Client: My target is the protein annotated as histone acetyltransferase HPA2 and related acetyltransferase, and my binder is an antibody Fv.

Target sequence: MSTYYFVAASERFLTHTDRLEEVFQERLYNYSRAGKPIDFWLVKNPKFLQLDTFQLMISAIPSPTASIISTDEKFIEFLKLRLEFVVKGTFESKNSNSHAILTSIE

Starting design: VH: EVKLEESGAELVRPGASVTLSCAASGYDFAYYYMHWVKQPPVGGLEWIGTLKPKNGKTAYNQNFKGRATLTADKSSSTAYMELRSLTSEDSAVYYCTRGLSITEILYVNPSADYWGQGTSVTVSS VL: DIQMTQSPSSLSASLGGKVTITCQSSQDVAGLVGWYQHKPGKGPRLLIHYLRRSHPDIPSRFSGSGSGRDYSFSISNLEPEDTATYYCLQSFGSRATFGAGTKLELK

This is the structural model for those sequences.
């Protein structure tokens, strides 16, 4: 069982924010230098947000939604502080495979 | 559906200029870089440059700086490339492509990479 | 601009075999390398991006690896439709550079 941290907003916001490209590019650069595997992802229309526990949180988010998720809590906290129009949360998953995680919360 | 439709083949004389167009549909044109790529008849693909229509930000391959100009018309969702001072070495197929954004790299199920069909330019006397 | 040195320039291989193509960048590009397949009369097709298949529909016999300045692309279980020219591409910021390409022919 693994804990995932996330921010969520409309897909348009998360894919159209130039500042995010700078953040991701620098973070990927540092990961490559450190030999660290990717542990953050952008997910369109994430199924885990359909859980009852998130319905109030996402009620004000324009559809379609998207989320940036990570196992790194500090990174997600940084994103929450840097991005003015996102919501933050956590979820648990049985899968530790990064590719399968993002659509498996069904 | 994302679609990039490029202008038709060009036959031009040495020393002339040509302007190629790439009409985009199916996505928010202003917010994505549009790249241009040369495919010569002999040799490999060569990146020419890119432009982001929203803010006009450009970057050019040094081999094309001063000869290529990238522009866009947001109202028609059309990107343009002007090549000046053409020589026979500019005879090639030219592609427009919506470049991969850094956020697409991190997608679990990324969108397909999108390319125009290519525009043939022939420079002959 | 960043330079991408791709080798070999051409390959000939047998069906069912495996080939490996390499690219070396002039500076550390942090894994921001793509691998394209290009067939005559068609636009280039992205196969590998950031060491991973670009889309789930890309066959698993295509793979990428590398770090720093040194990157490799492999095709296993070669099939006839794999006859094409293959390019590495680095993309860093808004800028991009292609390798010179590798022409793959199957016997």
């Amino acid at each position: 069982m693994s804990t995932y941290y996330f921010v969520a907003a409309s897909e348009r916001f998360l894919t159209h924010t130039d500042r995010l490209e700078e953040v991701f590019q620098e973070r990927l650069y540092n990961y490559s230098r450190a030999g660290k595997p990717i542990d953050f992802w952008l997910v369109k229309n994430p199924k885990f947000l359909q859980l009852d526990t998130f319905q109030l949180m996402i009620s004000a988010i324009p559809s379609p939604t998207a989320s940036i998720i990570s196992t790194d809590e500090k990174f997600i906290e940084f994103l929450k502080l840097r991005l003015e129009f996102v919501v933050k949360g956590t979820f648990e998953s049985k899968n530790s495979n990064s590719h399968a995680i993002l659509t498996s919360i069904e | 559906e994302v679609k990039l439709e490029e202008s038709g083949a060009e036959l031009v004389r040495p020393g002339a200029s040509v302007t190629l167009s790439c009409a985009a549909s199916g996505y928010d044109f202003a917010y994505y870089y549009m790249h241009w790529v040369k495919q010569p008849p002999v040799g490999g693909l060569e990146w020419i440059g890119t432009l982001k229509p929203k803010n006009g930000k450009t970057a050019y391959n040094q081999n094309f700086k001063g000869r290529a100009t990238l522009t866009a018309d947001k109202s028609s969702s059309t990107a343009y490339m002007e090549l000046r001072s053409l020589t026979s070495e500019d005879s090639a197929v030219y592609y427009c492509t919506r470049g991969l954004s850094i956020t697409e790299i991190l997608y679990v199920n990324p969108s397909a990479d999108y390319w125009g069909q290519g525009t043939s330019v022939t420079v002959s006397s | 601009d960043i330079q991408m040195t791709q080798s070999p320039s051409s390959l000939s291989a047998s069906l069912g075999g495996k080939v490996t193509i390499t690219c070396q960048s002039s500076q550390d590009v942090a894994g921001l390398v793509g691998w394209y397949q290009h067939k005559p009369g068609k636009g280039p097709r992205l196969l590998i991006h950031y060491l991973r298949r670009s889309h789930p529909d890309i066959p698993s016999r295509f793979s990428g690896s590398g770090s720093g300045r040194d990157y490799s692309f492999s095709i296993s279980n070669l099939e006839p439709e794999d006859t094409a020219t293959y390019y590495c591409l680095q993309s860093f910021g808004s800028r991009a550079t292609f390798g010179a390409g590798t022409k793959l022919e199957l016997k």

How does the antibody sit?

Consultant: The structures here are computed models, so every effect on binding is a prediction rather than a measurement. H: and L: mark the antibody's heavy and light chains, each numbered sequentially; target residues have no prefix.

CDR-H3 lies across a largely hydrophobic patch that includes helical Phe24 and strand residues Phe40, Leu42 and Val43, with a backbone hydrogen bond joining H:Leu106 to Leu42. Elsewhere, salt bridges link H:Asp28 to Arg12 and H:Lys52 to Asp18. The light chain rests against Leu28, Tyr29 and Ile38. This design is our template until a candidate outperforms it.

Client: What happens with tyrosine in place of H:Lys54 in CDR-H2, plus tryptophan in place of H:Val108 in CDR-H3?

Consultant: Predicted binding is reduced. In the template, the lysine only grazes His16, while the valine nestles against Val43 and Leu102. The candidate has no reliable modeled placement. Tryptophan may be too bulky there, but either substitution could be responsible.

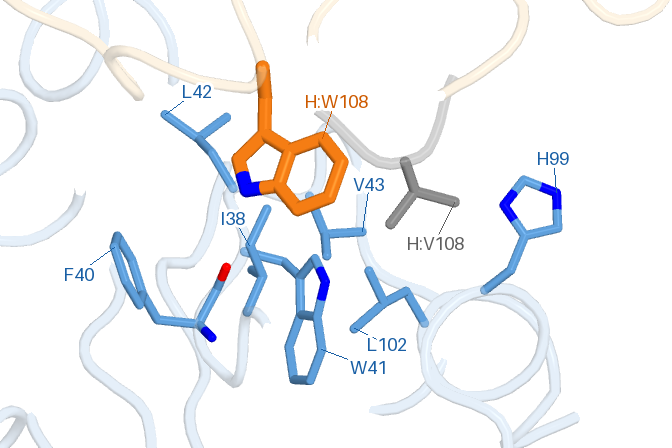
Tryptophan (orange) in place of H:Val108 (gray), overlaid on the template's pose, with target residues including Val43 and Leu102 in blue. Only one of the repeated predictions is pictured each time, with dashes for its possible hydrogen bonds; the text counts only contacts that most of the models share.

Client: And leucine in place of H:Lys52, in CDR-H2?

Consultant: It underperforms in silico. Leucine cannot reproduce lysine's salt bridge to Asp18, which is a plausible cause, although the candidate's binding position is too uncertain to show new contacts.

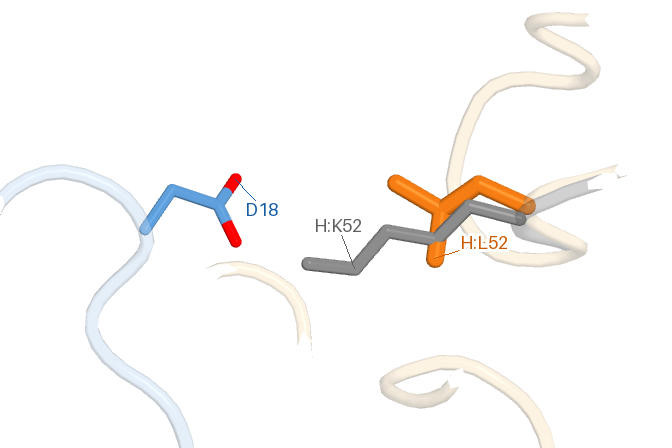
Leucine in place of H:Lys52, overlaid on the template's pose beside Asp18.

Client: What about glutamate in place of H:Lys52, with threonine in place of H:Asn109 in CDR-H3?

Consultant: The pair is predicted to destabilize the complex. No dependable arrangement emerges. H:Asn109 has no persistent target contact to lose, so I suspect the negative charge facing Asp18, though the effects aren't separated.

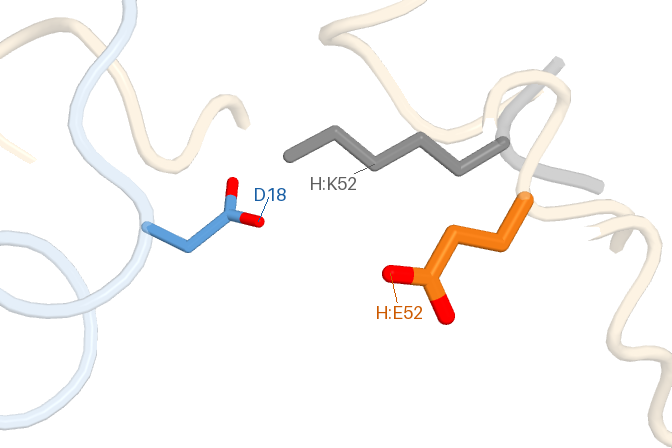
Glutamate in place of H:Lys52, overlaid on the template's pose beside Asp18.

Client: How does phenylalanine in place of H:Leu106 fare?

Consultant: Predicted binding is essentially unchanged. The ring keeps leucine's contacts with Phe24 and Phe40 and extends to Leu28 and Ile38, and the backbone bond to Leu42 holds. H:Asp28, however, loses a hydrogen bond to His16. The wider contact brings no clear benefit, so the template stays.

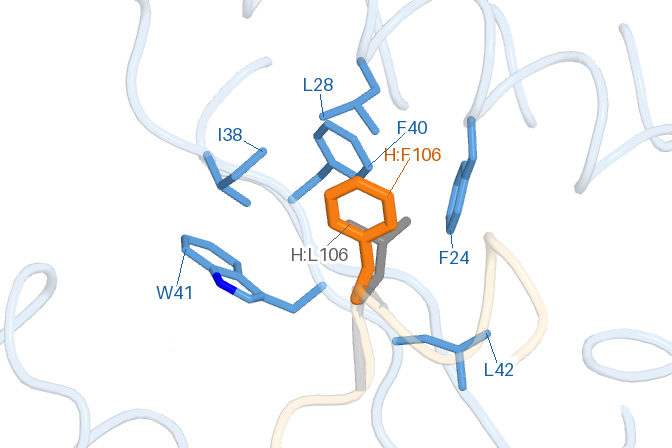
Phenylalanine in place of H:Leu106, among Phe24, Leu28, Ile38 and Phe40.

Client: And threonine in place of H:Val108?

Consultant: It performs about the same in silico. Threonine keeps the Leu102 contact but loses Val43. Its branched shape resembles valine's, which may explain the tolerance.

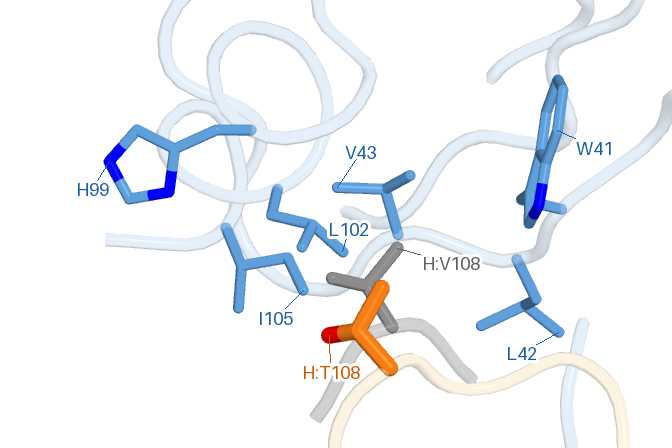
Threonine in place of H:Val108, near Val43 and Leu102.

Client: What does arginine in place of H:Ser101 do in CDR-H3?

Consultant: It reduces predicted binding. Serine just brushes Glu21, and although arginine could in principle pair with that acid, the candidate cannot be placed with confidence. The long side chain may lack room.

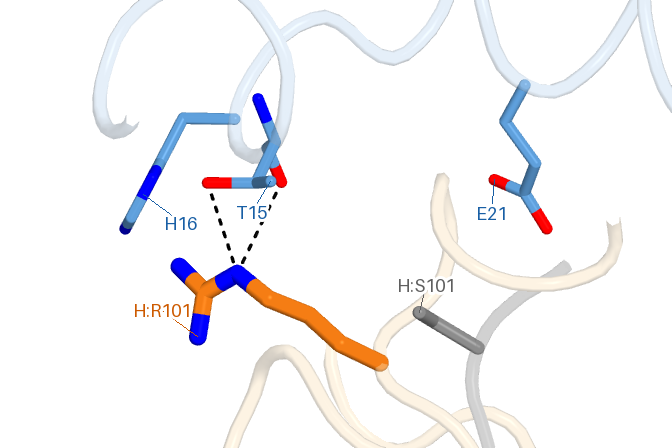
Arginine in place of H:Ser101, with Thr15, His16 and Glu21.

Client: How about phenylalanine in place of H:Tyr31 in CDR-H1, with arginine in place of L:Gly93 in CDR-L3?

Consultant: Predicted binding is greatly improved. The tyrosine hydrogen-bonds to Arg12 and lies against it and His16; lacking the hydroxyl, phenylalanine settles against Thr15, His16 and Glu21. Where glycine hardly reaches Gln25, arginine lies along it and forms a salt bridge with Glu26.

Glu21 also gains hydrogen bonds from the H:Ile102 backbone and from both backbone and side chain of H:Thr103, though H:Asp28 loses its bond to His16. The credit can't be divided from this candidate, and both substitutions enter the new template.

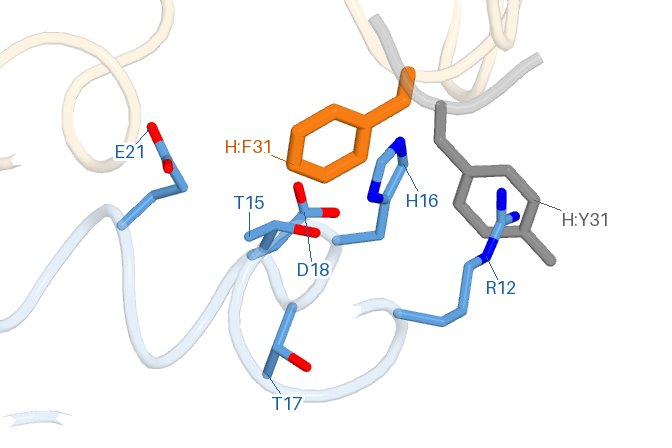
Phenylalanine in place of H:Tyr31, near Arg12, Thr15, His16 and Glu21.

Client: On that template, what about serine in place of H:Val108?

Consultant: It underperforms in silico. Valine here touches Trp41, Val43 and Leu102 and makes a backbone hydrogen bond with Leu42. Serine keeps only that bond, and is probably too small and polar to cover the patch.

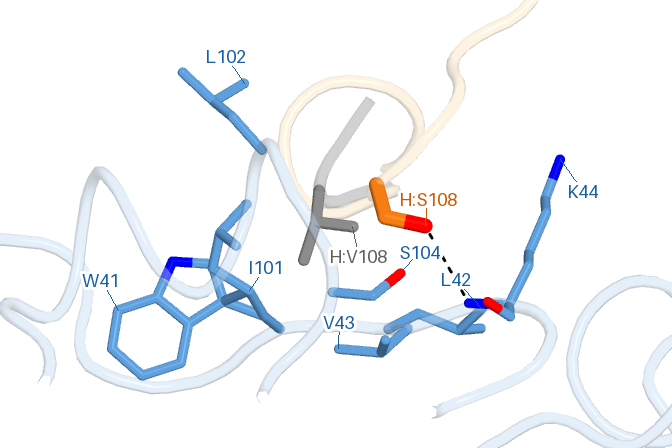
Serine in place of H:Val108, with Trp41, Leu42, Val43 and Leu102.

Client: And leucine in place of H:Thr103, in CDR-H3?

Consultant: That is predicted to destabilize the complex. Leucine still meets Phe24 and Leu42 and adds Thr15, but the hydrogen bonds to Glu21 from this position and H:Ile102 disappear. A new salt bridge from H:Lys52 to Glu21 apparently doesn't compensate.

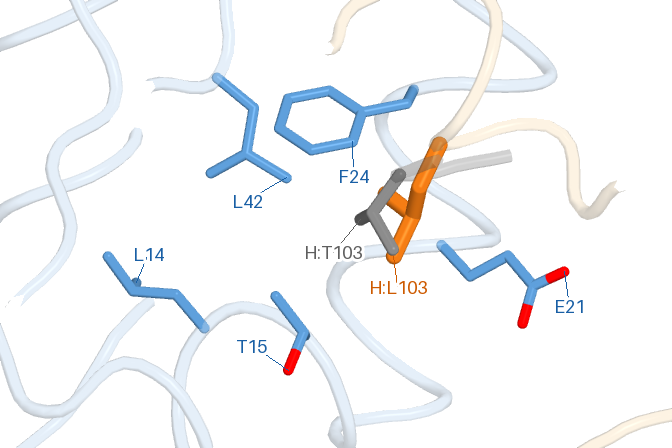
Leucine in place of H:Thr103, among Thr15, Glu21, Phe24 and Leu42.

Client: Suppose leucine in place of H:Thr103 comes with phenylalanine in place of H:Leu106?

Consultant: Predicted binding is sharply reduced. Leucine contacts Thr15, Leu20, Glu21 and Phe24, and the ring adds Leu28 and Ile38, but those hydrogen bonds to Glu21 are again missing. Extra hydrophobic contact seems a poor exchange for them.

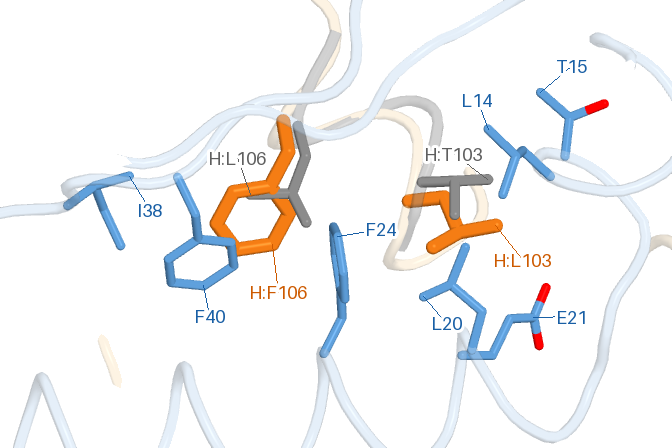
Leucine in place of H:Thr103 and phenylalanine in place of H:Leu106, with Glu21, Phe24 and Phe40.

Client: What of methionine in place of H:Val108?

Consultant: It underperforms by a wide margin in silico. Methionine keeps all of valine's partners, so its own contacts don't explain the drop. Elsewhere, H:Tyr107 loses a hydrogen bond to Lys44 and L:Asp28 leaves Tyr29; perhaps the longer side chain shifts the fit.

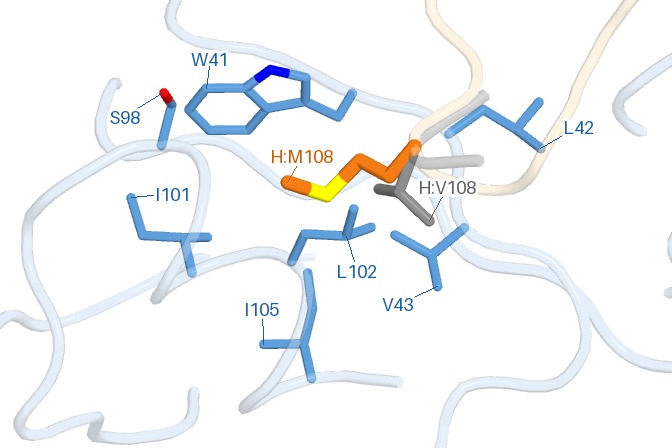
Methionine in place of H:Val108, beside Trp41, Val43 and Leu102.

Client: And phenylalanine in place of H:Leu106, plus tyrosine in place of L:Phe92 in CDR-L3?

Consultant: Together they reduce predicted binding. Tyrosine preserves the Tyr29 contact, and H:Phe106 again reaches Leu28 and Ile38. But H:Tyr32 parts from His16, H:Thr103 parts from Leu42, and the hydrogen bond to Lys44 goes. Neither substitution is isolated on this template.

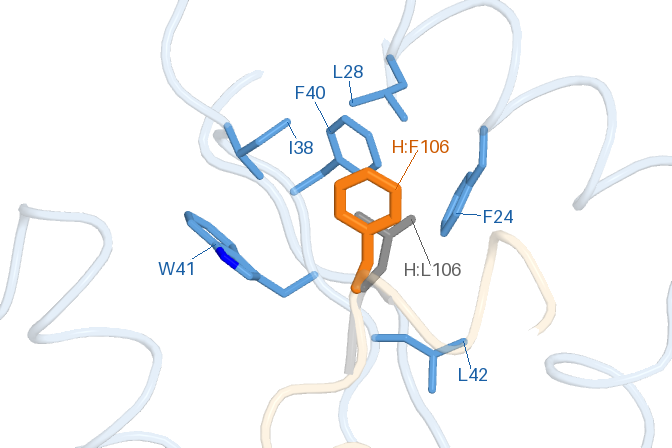
Phenylalanine in place of H:Leu106, with Phe24, Leu28, Ile38 and Phe40.

Client: What about proline in place of H:Thr103, alongside phenylalanine in place of H:Leu106?

Consultant: This is predicted to destabilize the complex severely. The ring adds Leu28, but proline only skims Phe24, and H:Ile102 and H:Phe31 lose interactions with Glu21. Proline has neither a hydroxyl nor a backbone NH to donate to that acid, which probably contributes.

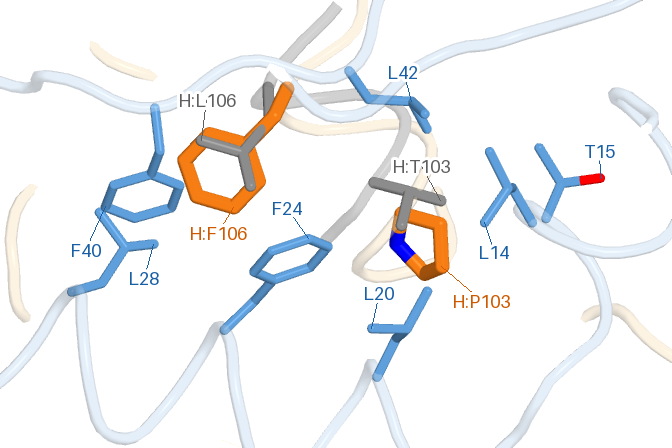
Proline in place of H:Thr103 and phenylalanine in place of H:Leu106, near Phe24, Leu28 and Phe40.

Client: What if tyrosine returns in place of H:Phe31?

Consultant: Predicted binding is reduced. Tyrosine keeps Thr15 and His16 and hydrogen-bonds to the Thr17 backbone, but gives up Glu21. Since L:Arg93 is still present, this comparison shows that phenylalanine itself helps in the models.

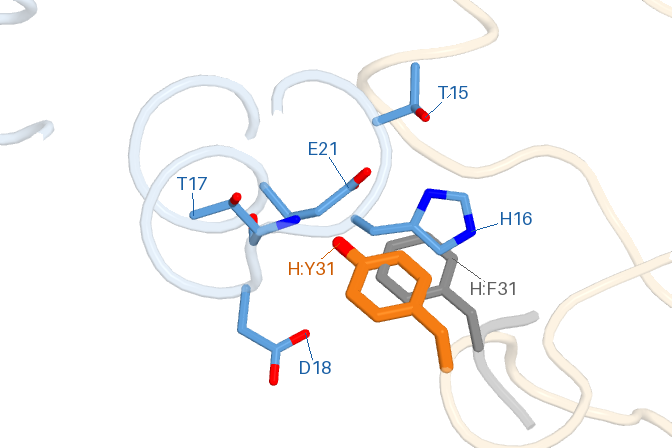
Tyrosine in place of H:Phe31, beside Thr15, His16, Thr17 and Glu21.

Client: And methionine in place of H:Leu106?

Consultant: It leaves predicted binding about unchanged. Methionine retains Phe24, Phe40 and the backbone bond to Leu42, and adds Leu28. The site seems to accept several hydrophobic shapes, and the template keeps leucine.

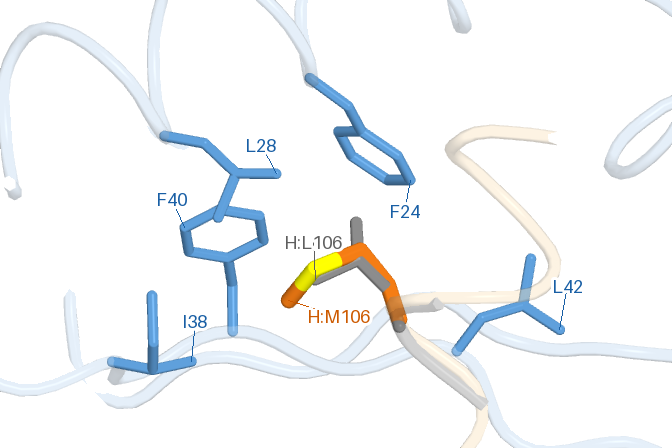
Methionine in place of H:Leu106, among Phe24, Leu28 and Phe40.

Client: How does methionine in place of L:Tyr50, in CDR-L2, compare?

Consultant: It underperforms heavily in silico. Tyrosine rests on Ile38, which methionine scarcely reaches. Over in the heavy chain, H:Ile102 and H:Thr103 lose their backbone bonds to Glu21, suggesting that the ring helps orient the whole antibody.

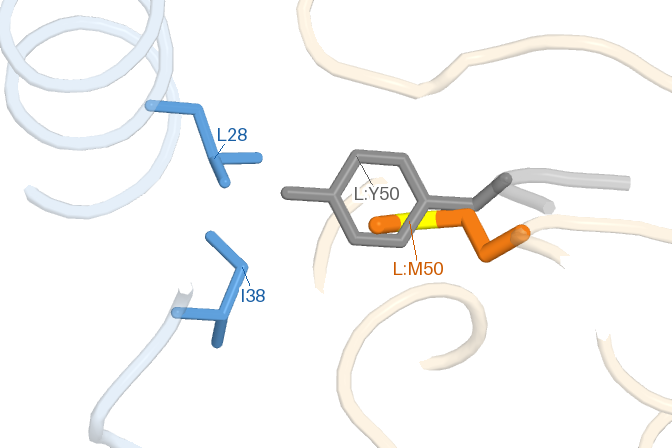
Methionine in place of L:Tyr50, near Leu28 and Ile38.

Client: What about tyrosine in place of H:Phe31, with leucine in place of H:Tyr107 in CDR-H3?

Consultant: The combination reduces predicted binding. H:Tyr31 holds His16 but loses Thr15 and Glu21. Leucine touches Leu42 and Lys44, without the old Thr15 contact or hydrogen bond to Lys44. H:Tyr31 underperforms alone, so leucine's share is unclear.

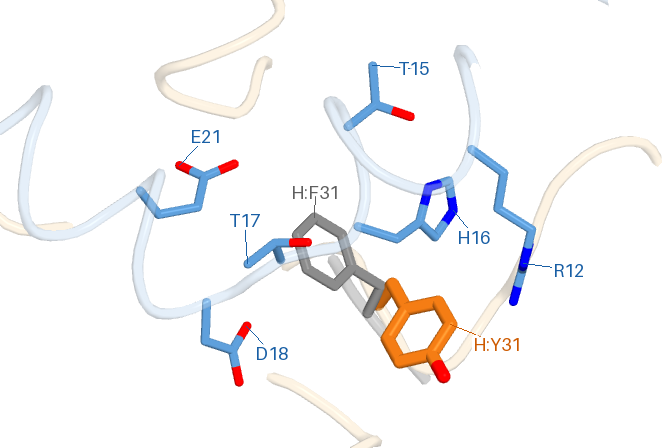
Tyrosine in place of H:Phe31, with Thr15, His16 and Glu21.

Client: And aspartate in place of H:Tyr107?

Consultant: It is predicted to stabilize the complex. Aspartate gives up Thr15, keeps Leu42, and turns the hydrogen bond with Lys44 into a salt bridge. Complementary charge appears more useful here than aromatic bulk, and this candidate becomes the template.

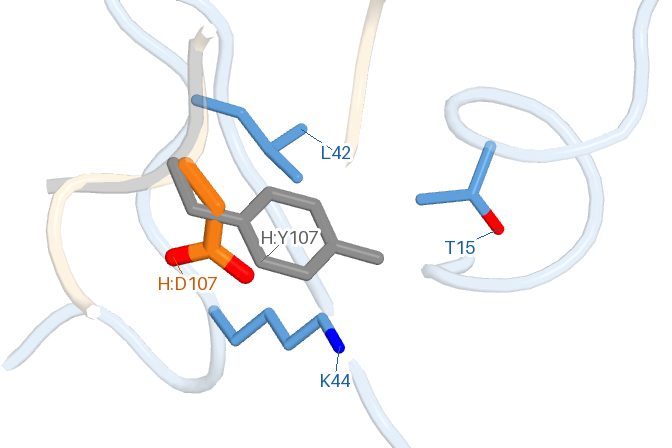
Aspartate in place of H:Tyr107, beside Thr15, Leu42 and Lys44.

Client: Which design is best overall?

Consultant: The one with phenylalanine in place of H:Tyr31, aspartate in place of H:Tyr107 and arginine in place of L:Gly93. It far outperforms the starting design in silico, with a confidently modeled interface.

Its sequence: VH: EVKLEESGAELVRPGASVTLSCAASGYDFAFYYMHWVKQPPVGGLEWIGTLKPKNGKTAYNQNFKGRATLTADKSSSTAYMELRSLTSEDSAVYYCTRGLSITEILDVNPSADYWGQGTSVTVSS VL: DIQMTQSPSSLSASLGGKVTITCQSSQDVAGLVGWYQHKPGKGPRLLIHYLRRSHPDIPSRFSGSGSGRDYSFSISNLEPEDTATYYCLQSFRSRATFGAGTKLELK

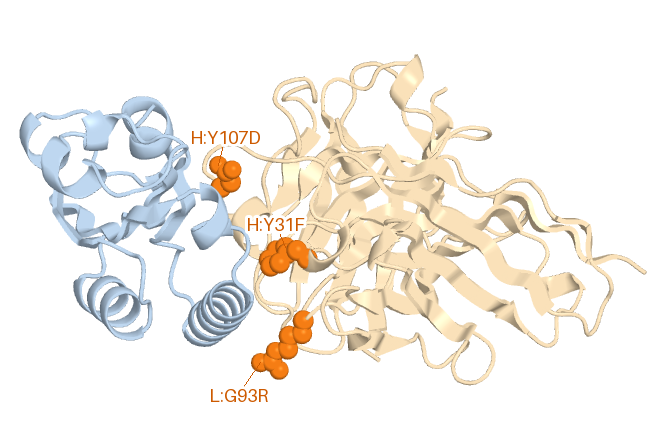
The whole final complex, with the target pale blue, the binder pale orange and the substituted side chains as orange spheres.

Client: So what does this target want from a binder?

Consultant: The predictions favor a CDR-H3 that covers the patch around Phe24, pairs its backbone with Leu42 and hydrogen-bonds to Glu21. That means threonine at H:103, a compact branched residue such as valine at H:108, and a hydrophobic one at H:106, where alternatives to leucine bring no clear gain. Phenylalanine at H:31 and tyrosine at L:50 appear to support this core.

Around it, they favor matched charges: H:Lys52 with Asp18 and H:Asp107 with Lys44. H:Asp28 with Arg12 and L:Arg93 with Glu26 fit that pattern, though their separate contributions are unknown.

They argue against removing the positive charge at H:52, putting arginine at H:101, using serine or methionine at H:108, or trading the Glu21 hydrogen bonds for more hydrophobic contact.